Scientist: The target is the ribonuclease P protein component from Chitinophagaceae: MASQFSYNRKEKLKSRKQLESLFAGGKSFLVFPVKVFYMQQEHTGVNAGVGVSARNFKKAVQRNRIKRLLREHYRLNKQELHTFMETQAYGVAVFFLYIGRELPEKDLLGQKMPQVLNRLIKELGNEKHP

The starting design is a 94-residue minibinder: DNTEELNGLLMLKGKFSDGDKEASATLFIKPDSVLLIVRDEDGENEFFFYENVSDSLKEVAIEAFNEAVAKGTIEEMYKLIEFGYEFQELVENQ

The predicted pose of the binder on its target:
Amino acid sequence: MASQFSYNRKEKLKSRKQLESLFAGGKSFLVFPVKVFYMQQEHTGVNAGVGVSARNFKKAVQRNRIKRLLREHYRLNKQELHTFMETQAYGVAVFFLYIGRELPEKDLLGQKMPQVLNRLIKELGNEKHP
Amino acid sequence: DNTEELNGLLMLKGKFSDGDKEASATLFIKPDSVLLIVRDEDGENEFFFYENVSDSLKEVAIEAFNEAVAKGTIEEMYKLIEFGYEFQELVENQ
């Protein structure tokens, strides 16, 4: 009965195995400056993770700031993706990788993340389903 | 074994440790990209994503990855992270 504790971590995509599967076998698209990797998975629901390509940002404070912005705008805009996925017999693992060369202004990711998530929904709607 | 390592997907995995500290890394080599992931001893993932990487530079990345993993210490994990920054310059100048 009490085993259904909902932690923020159950939606997060951060296990080594999940990431390896996603990067090895997943599909991708770009809505600059966000590179998106995604893969359908048999269990339902959404697993989402964020990252920053460190090649452009040596300072951890910079990377953590970008990760925080990515998570914030994912949370603000994820409802349509979750609603779409609730109508499916499958789930999705998705990873949002920031590849821009400069720190994003706060408004940039607020403008881009809705476009990213709409594009993801379109890509998932175009895939063959069992 | 059916790998055409110069022209196909290659995934290399490694672990690093010192006492009670552990870390890991994974290197993906794809036709159009290289992705290095380092999970440090605090559990934080560092990602290095490169596009348009020549076959010769892919071999450089593979060799650097394998050398660090062969030594397997946390110090070598940090050297692999530093390689990620240095590799950016190599890719830009190819």

Where do they meet?

Colleague: Binder strands 2 to 4 face the target helix bearing Arg16, Glu20, Phe23 and Ala24. Strand 5 runs beside the target's Ser53 to Arg55 loop and reaches its hydrophobic Phe37, Phe95 and Leu97. Binder helix 2 also meets that loop. All structures and binding effects here are computed, not measured. Each variant is made from, and compared with, the best design so far.

Scientist: What is the expected outcome of Lys13Arg with Phe28Asp?

Colleague: Binding is likely impaired, so neither is kept. Arg13 on strand 2 preserves the salt bridge to target Glu20. On strand 3, Phe28 covers target Glu20, Phe23 and Ala24, whereas aspartate only grazes Phe23. Losing that cover and placing an acid near Glu20 may both hurt.

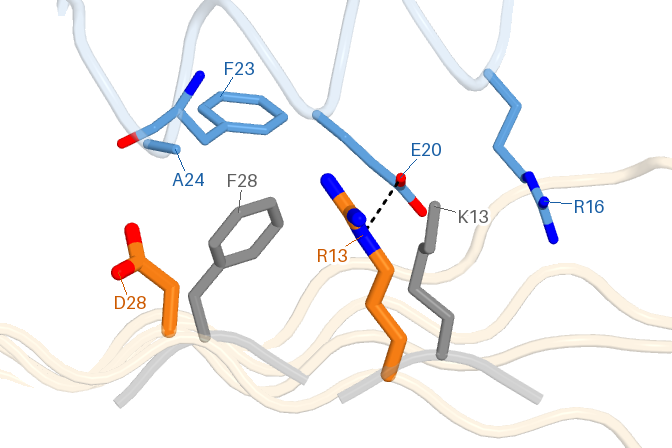
Lys13Arg and Phe28Asp are shown with old side chains gray, new ones orange, and target Arg16, Glu20, Phe23 and Ala24 blue. The close-ups each come from a single predicted structure, whose polar contacts are dashed; a bond that most other predictions lack is treated as absent in the text.

Scientist: Lys13Gln with Phe47Asn: good idea or bad?

Colleague: Bad idea; predicted binding drops sharply. Gln13 replaces the salt bridge to target Glu20 with a hydrogen bond. On strand 5, Asn47 retains the backbone hydrogen bond to target Ala54 but loses the ring's packing against Phe23, Gly51, Phe95 and Leu97, a surface offering little to an amide.

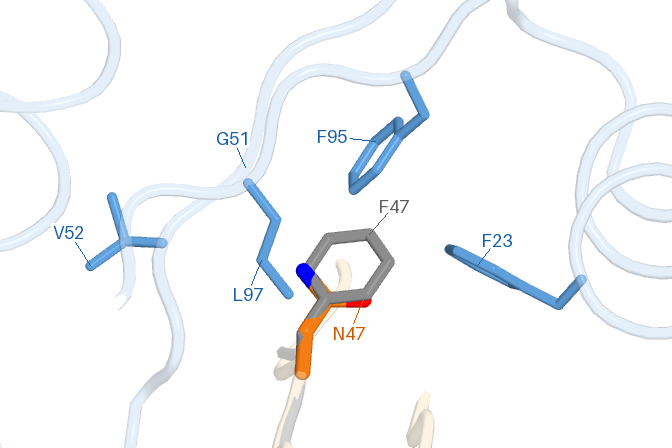
Phe47Asn is shown with target Phe23, Gly51, Phe95 and Leu97.

Scientist: What would you expect from Phe47Met with Tyr85Val?

Colleague: Expect weaker binding. Methionine preserves most of the ring's contacts, missing only target Gly51. On helix 2, the shorter Val85 still meets target Lys58 but gives up tyrosine's contact with Ala54 and hydrogen bond to Arg63. Either substitution could be responsible.

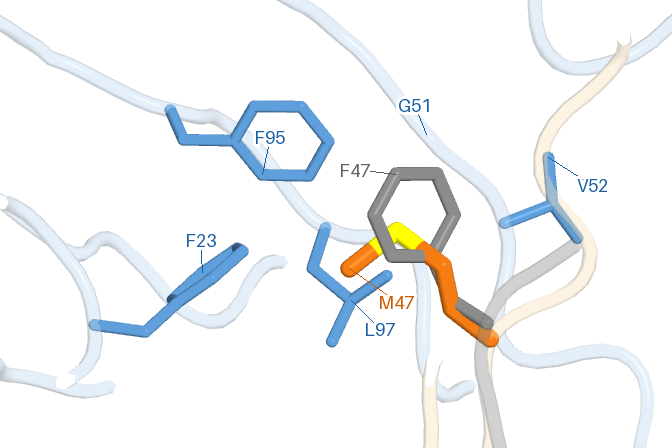
Phe47Met is shown with target Phe23, Phe95 and Leu97.

Scientist: How does Phe47Ser with Phe49Gly compare?

Colleague: Binding is likely much impaired. Strand 5 loses two rings, including Phe49, which lies against target Phe37 and Leu97. The complex cannot be modelled reliably, so lost hydrophobic burial is only an inference.

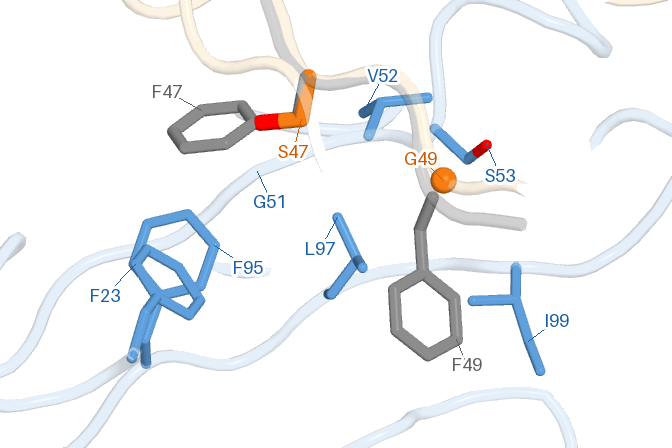
Phe47Ser and Phe49Gly are shown with target Phe23, Phe95 and Leu97.

Scientist: Is Arg39Tyr with Phe49Arg a good idea?

Colleague: No, predicted binding falls steeply, with no dependable placement of the binder. Arg39 on strand 4 has no stable target contact to lose. Arg49 would bring positive charge to a hydrophobic patch beside target Lys35, which is plausibly unfavorable.

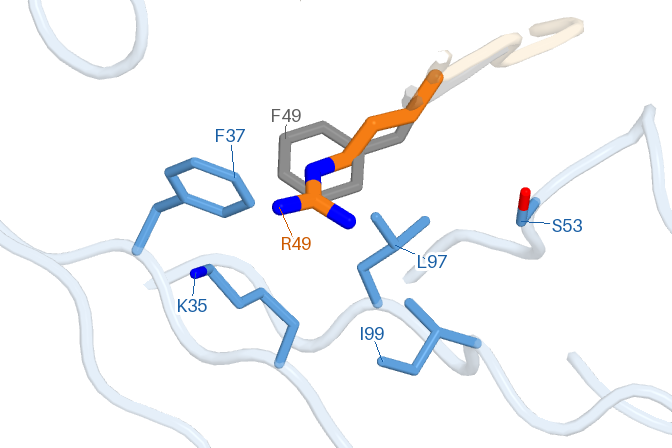
Phe49Arg is shown with target Lys35, Phe37 and Leu97.

Scientist: What should happen with Phe49Asn and Glu92Phe?

Colleague: Expect weaker binding. Asn49 hydrogen-bonds to target Lys35 and still touches Leu97, but leaves Phe37, suggesting that a polar bond cannot replace the ring. Position 92 on helix 2 only brushes target Arg101 either way.

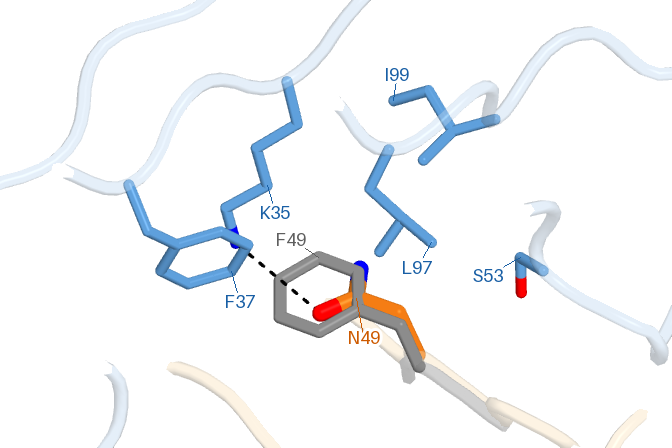
Phe49Asn is shown with target Lys35, Phe37 and Leu97.

Scientist: What is the outlook for Glu46Ile with Phe47Thr?

Colleague: Binding is likely comparable, and neither is adopted. Ile46 on strand 5 forfeits the salt bridge to target Arg63, while Thr47 retains only the backbone bond to target Ala54. The contacts don't explain this tolerance, though both new residues are beta-branched and generally suit strands.

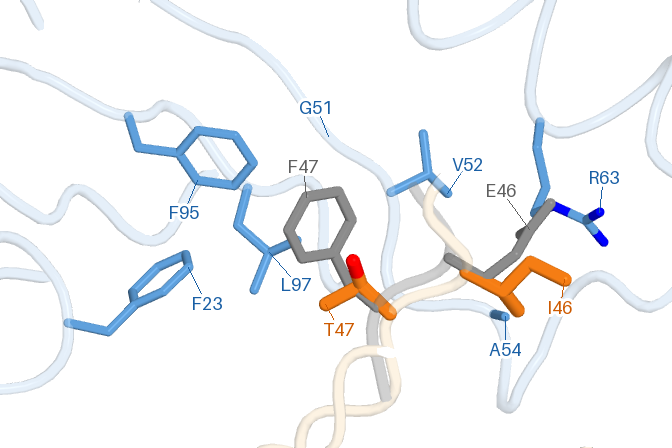
Glu46Ile and Phe47Thr are shown with target Phe23, Ala54, Arg63 and Phe95.

Scientist: Phe48Met with Gln88Glu: good or bad?

Colleague: Neither, really. Predicted binding holds steady, and the starting design stays. Met48 on strand 5 keeps contact with target Ala54 but loses Arg55. Glu88 on helix 2 trades a hydrogen bond to target Arg55 for a salt bridge to Arg101, perhaps offsetting the loss.

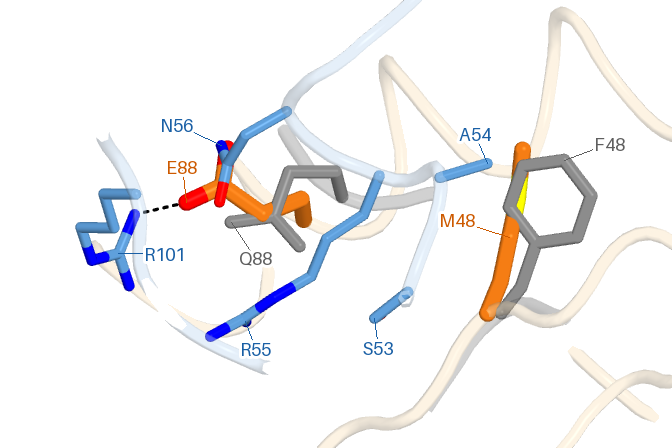
Phe48Met and Gln88Glu are shown with target Ala54, Arg55 and Arg101.

Scientist: What would Arg39Lys, Phe48Ser and Glu51Arg do together?

Colleague: Expect far weaker binding. Position 39 still has no stable contact. Ser48 merely skims target Ala54 and Arg55, where phenylalanine packs. Reversing the charge at binder position 51 on strand 5 removes the salt bridge to target Lys35 and may add repulsion.

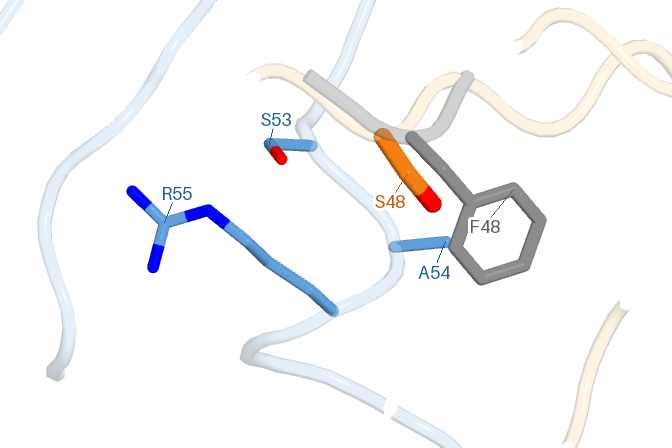
Phe48Ser is shown with target Ser53, Ala54 and Arg55.

Scientist: How does Phe47Val with Glu92Leu fare?

Colleague: Binding is likely impaired. Valine holds the backbone bond but packs only against target Leu97, so it seems too small to span the patch. Leu92 loses a marginal contact with target Arg101, and binder Gln88 loses its hydrogen bond to target Arg55.

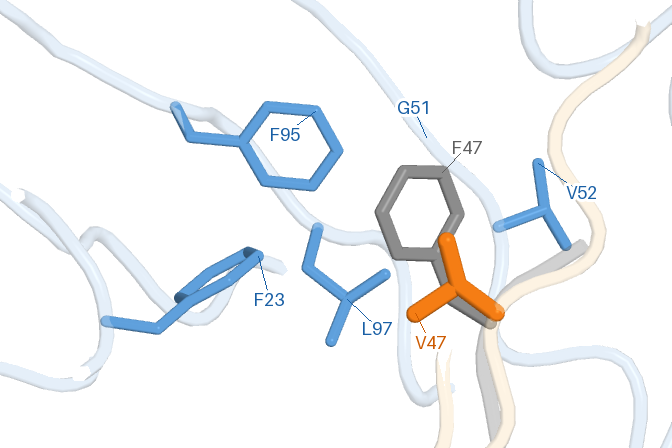
Phe47Val is shown with target Phe23, Phe95 and Leu97.

Scientist: Thr26Arg with Phe47Gln: good idea or bad?

Colleague: Bad idea; predicted binding plunges, and no trustworthy arrangement emerges. Thr26 on strand 3 normally hydrogen-bonds to target Glu20. Arginine may be too long there, and glutamine may suit the hydrophobic patch poorly, but their effects cannot be separated.

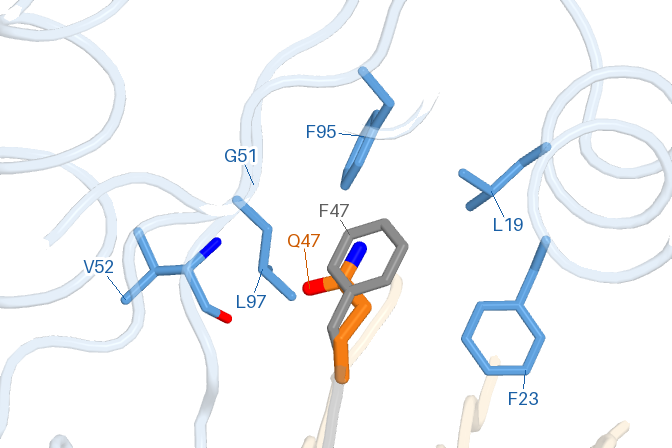
Phe47Gln is shown with target Phe23, Phe95 and Leu97.

Scientist: What would you expect from Phe49Tyr with Ser56Glu?

Colleague: Expect stronger binding, making this the best design so far. Tyr49 preserves the ring contacts with target Phe37 and Leu97, and adds packing and a hydrogen bond to Lys35. Position 56 on helix 1 has no lasting target contact before or after, though added negative charge could complement this basic site.

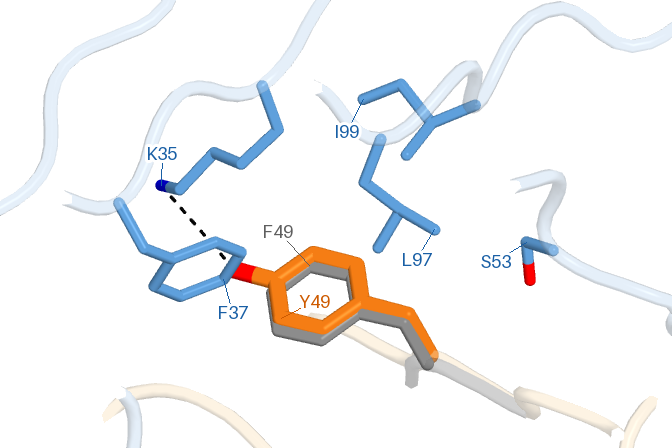
Phe49Tyr is shown with target Lys35, Phe37 and Leu97.

Scientist: What is the expected outcome of Tyr49Phe, Tyr85Ile and Gln88Tyr?

Colleague: Binding is likely impaired, so all three are dropped. Position 49 loses its hydrogen bonds to target Lys35, Ser53 and Arg55. Ile85 keeps target Lys58 but leaves Ala54 and Arg55. Although Tyr88 gains a hydrogen bond to target Ser53, the hold on the loop appears looser.

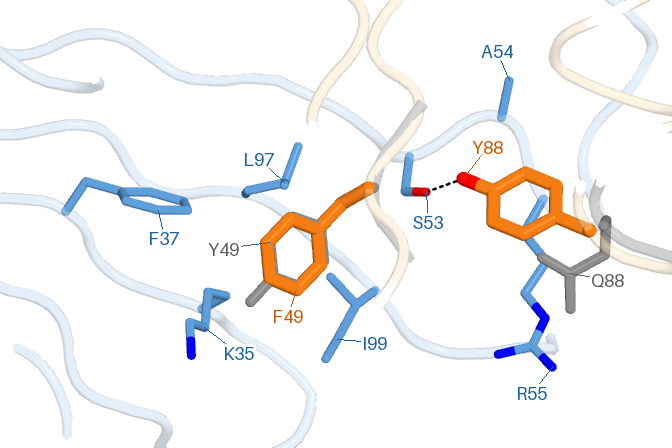
Tyr49Phe and Gln88Tyr are shown with target Lys35, Ser53 and Arg55.

Scientist: Is Leu6Lys with Gln88Ser a good idea?

Colleague: Yes, predicted affinity rises, and both carry forward. Gln88 in the best design so far only rests against target Arg55, whereas serine also hydrogen-bonds to it. Binder Glu92 gains a salt bridge to the same arginine, so a smaller residue may help helix 2 settle. Position 6 on strand 1 makes no consistent contact either way.

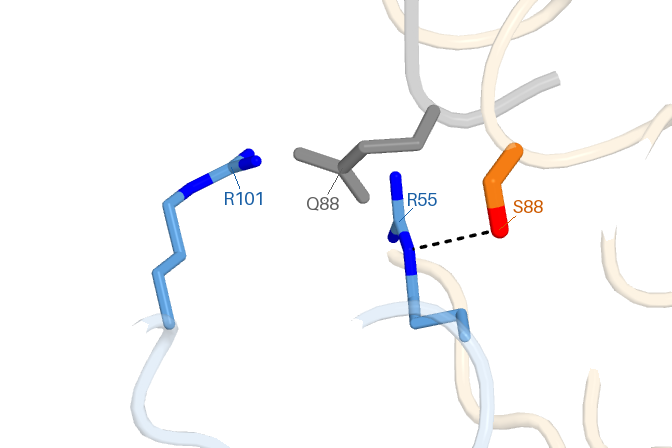
Gln88Ser is shown with target Arg55 and Arg101.

Scientist: What should happen with Lys30Ile and Leu35Tyr?

Colleague: Expect much weaker binding. Ile30 on strand 3 loses lysine's hydrogen bond to the backbone of target Phe23. Tyr35 on strand 4 keeps leucine's contact with that residue and adds target Phe37. The missing bond or crowding by the ring might outweigh that gain.

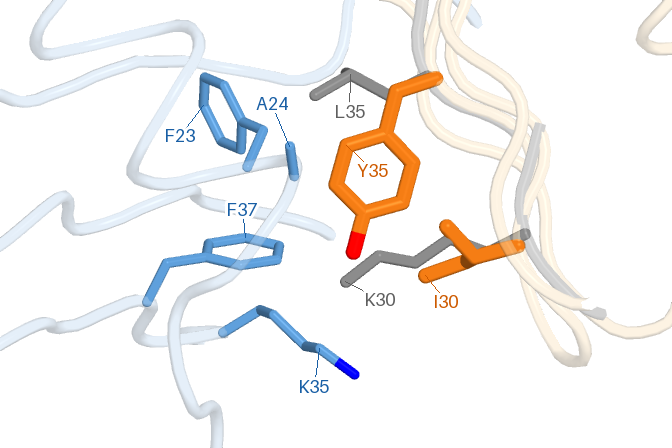
Lys30Ile and Leu35Tyr are shown with target Phe23, Ala24 and Phe37.

Scientist: How does Phe47Leu with Tyr50Asp compare?

Colleague: Binding is likely impaired. Leucine keeps target Phe95 but misses Gly51 and Leu97. Asp50 on strand 5 exchanges packing against target Arg55 for a salt bridge, while binder Phe48, Tyr49 and Ser88 each lose an interaction with that arginine. The charge pair apparently cannot cover these losses.

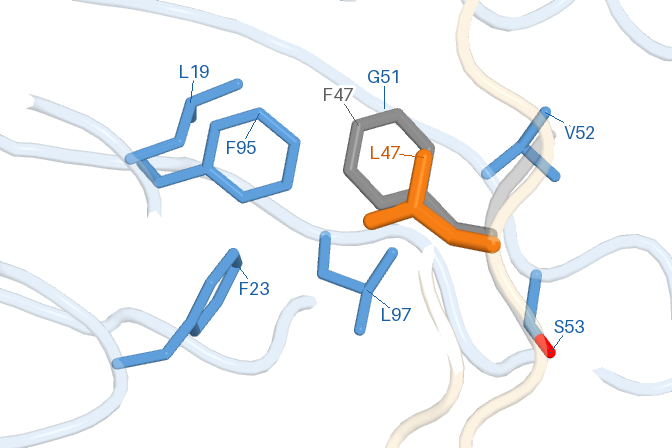
Phe47Leu is shown with target Gly51, Phe95 and Leu97.

Scientist: Glu46Trp with Tyr49Phe: good or bad?

Colleague: Good idea; modelled affinity rises, and both are kept. Trp46 lies against target Arg63 in place of the salt bridge, and an indole ring can pair well with arginine. Tyr49 lacks its bond to target Lys35 by this stage, so its hydroxyl may be dispensable. Phenylalanine adds packing against target Lys35 and Ile99. Either substitution may contribute.

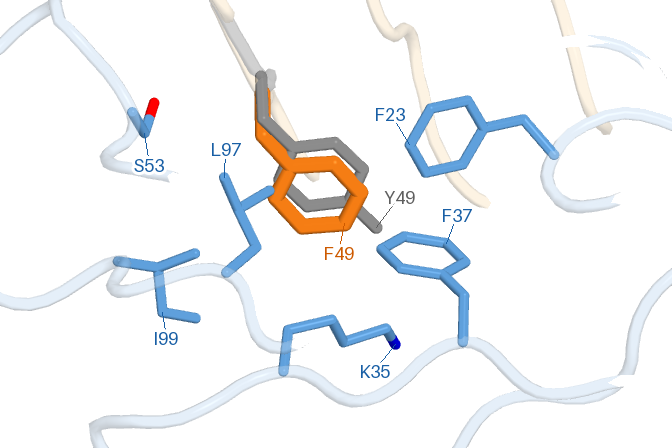
Tyr49Phe is shown with target Lys35, Phe37, Leu97 and Ile99.

Scientist: What would Lys30Tyr, Ile37Thr and Ser88Ala do together?

Colleague: Expect stronger binding, and all three carry forward. Tyr30 preserves the hydrogen bond to target Phe23's backbone, and Thr37 on strand 4 still touches that residue. Ala88 stays against target Arg55, with a backbone hydrogen bond that needs no hydroxyl. Binder Glu51 loses its salt bridge, so the contacts don't readily explain the gain.

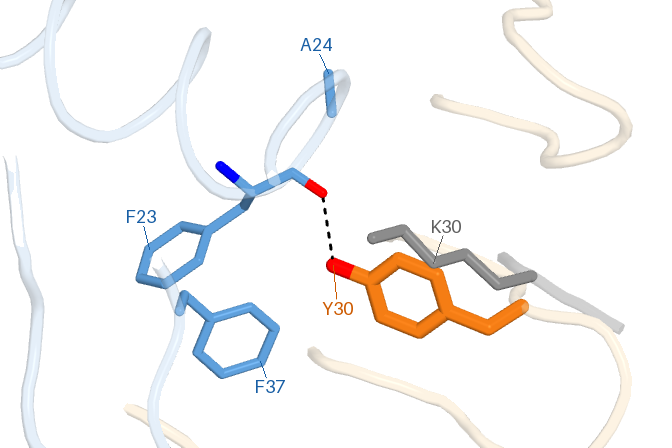
Lys30Tyr is shown with target Phe23, Ala24 and Phe37.

Scientist: What is the outlook for Tyr85Ile with Ala88Gln?

Colleague: Binding is likely impaired, so neither stays. Ile85 retains only target Lys58, losing Ala54, Arg55 and a hydrogen bond to Phe57's backbone. Gln88 touches target Arg55 without the backbone bond. Both may loosen helix 2's fit against the loop.

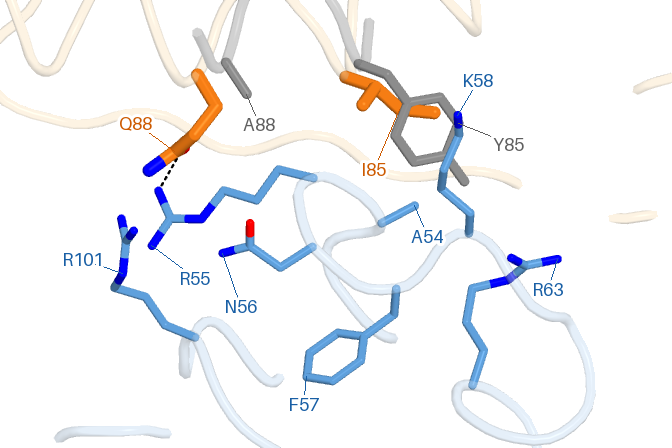
Tyr85Ile and Ala88Gln are shown with target Ala54, Arg55, Phe57 and Lys58.

Scientist: Which design is best overall?

Colleague: The one carrying Leu6Lys, Lys30Tyr, Ile37Thr, Glu46Trp, Ser56Glu and Gln88Ala, with Phe49 restored. It is predicted to bind far better than the start, and its interface is confidently modelled. Its sequence is: DNTEEKNGLLMLKGKFSDGDKEASATLFIYPDSVLLTVRDEDGENWFFFYENVSDELKEVAIEAFNEAVAKGTIEEMYKLIEFGYEFAELVENQ

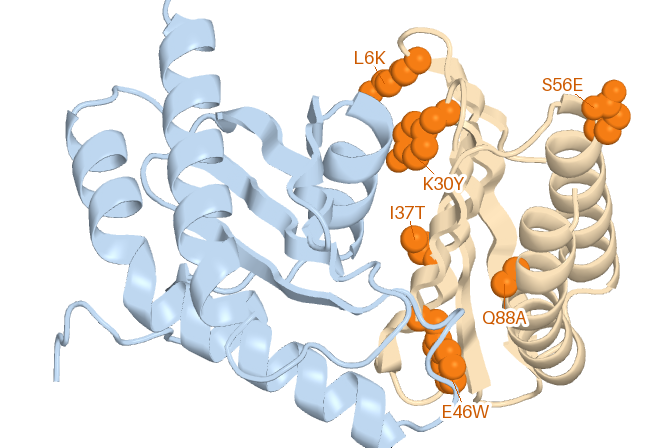
The final complex has the target pale blue, the binder pale orange, and side chains that differ from the start as orange spheres.

Scientist: What does this target want from a binder?

Colleague: The predictions favor an aromatic strand 5 held by backbone hydrogen bonds to the target's Ser53 to Arg55 loop. Binder Phe47 covers target Phe23, Phe95 and Leu97, while phenylalanine or tyrosine suits position 49. Binder Phe48 and Tyr50 lie against target Arg55, and Trp46 meets target Arg63.

On helix 2, they favor Tyr85 and a small residue at 88. Against the target helix, they favor binder Phe28, a hydrogen-bond donor at 30, and Lys13 and Thr26 as polar partners for target Glu20.

They generally disfavor replacing the interface rings with small, aliphatic or charged side chains, though variants containing Thr47 or Met48 hold level. Positive charge at binder positions 49 or 51, near target Lys35, also looks best avoided. Because every variant combines substitutions, each single-position preference remains an inference.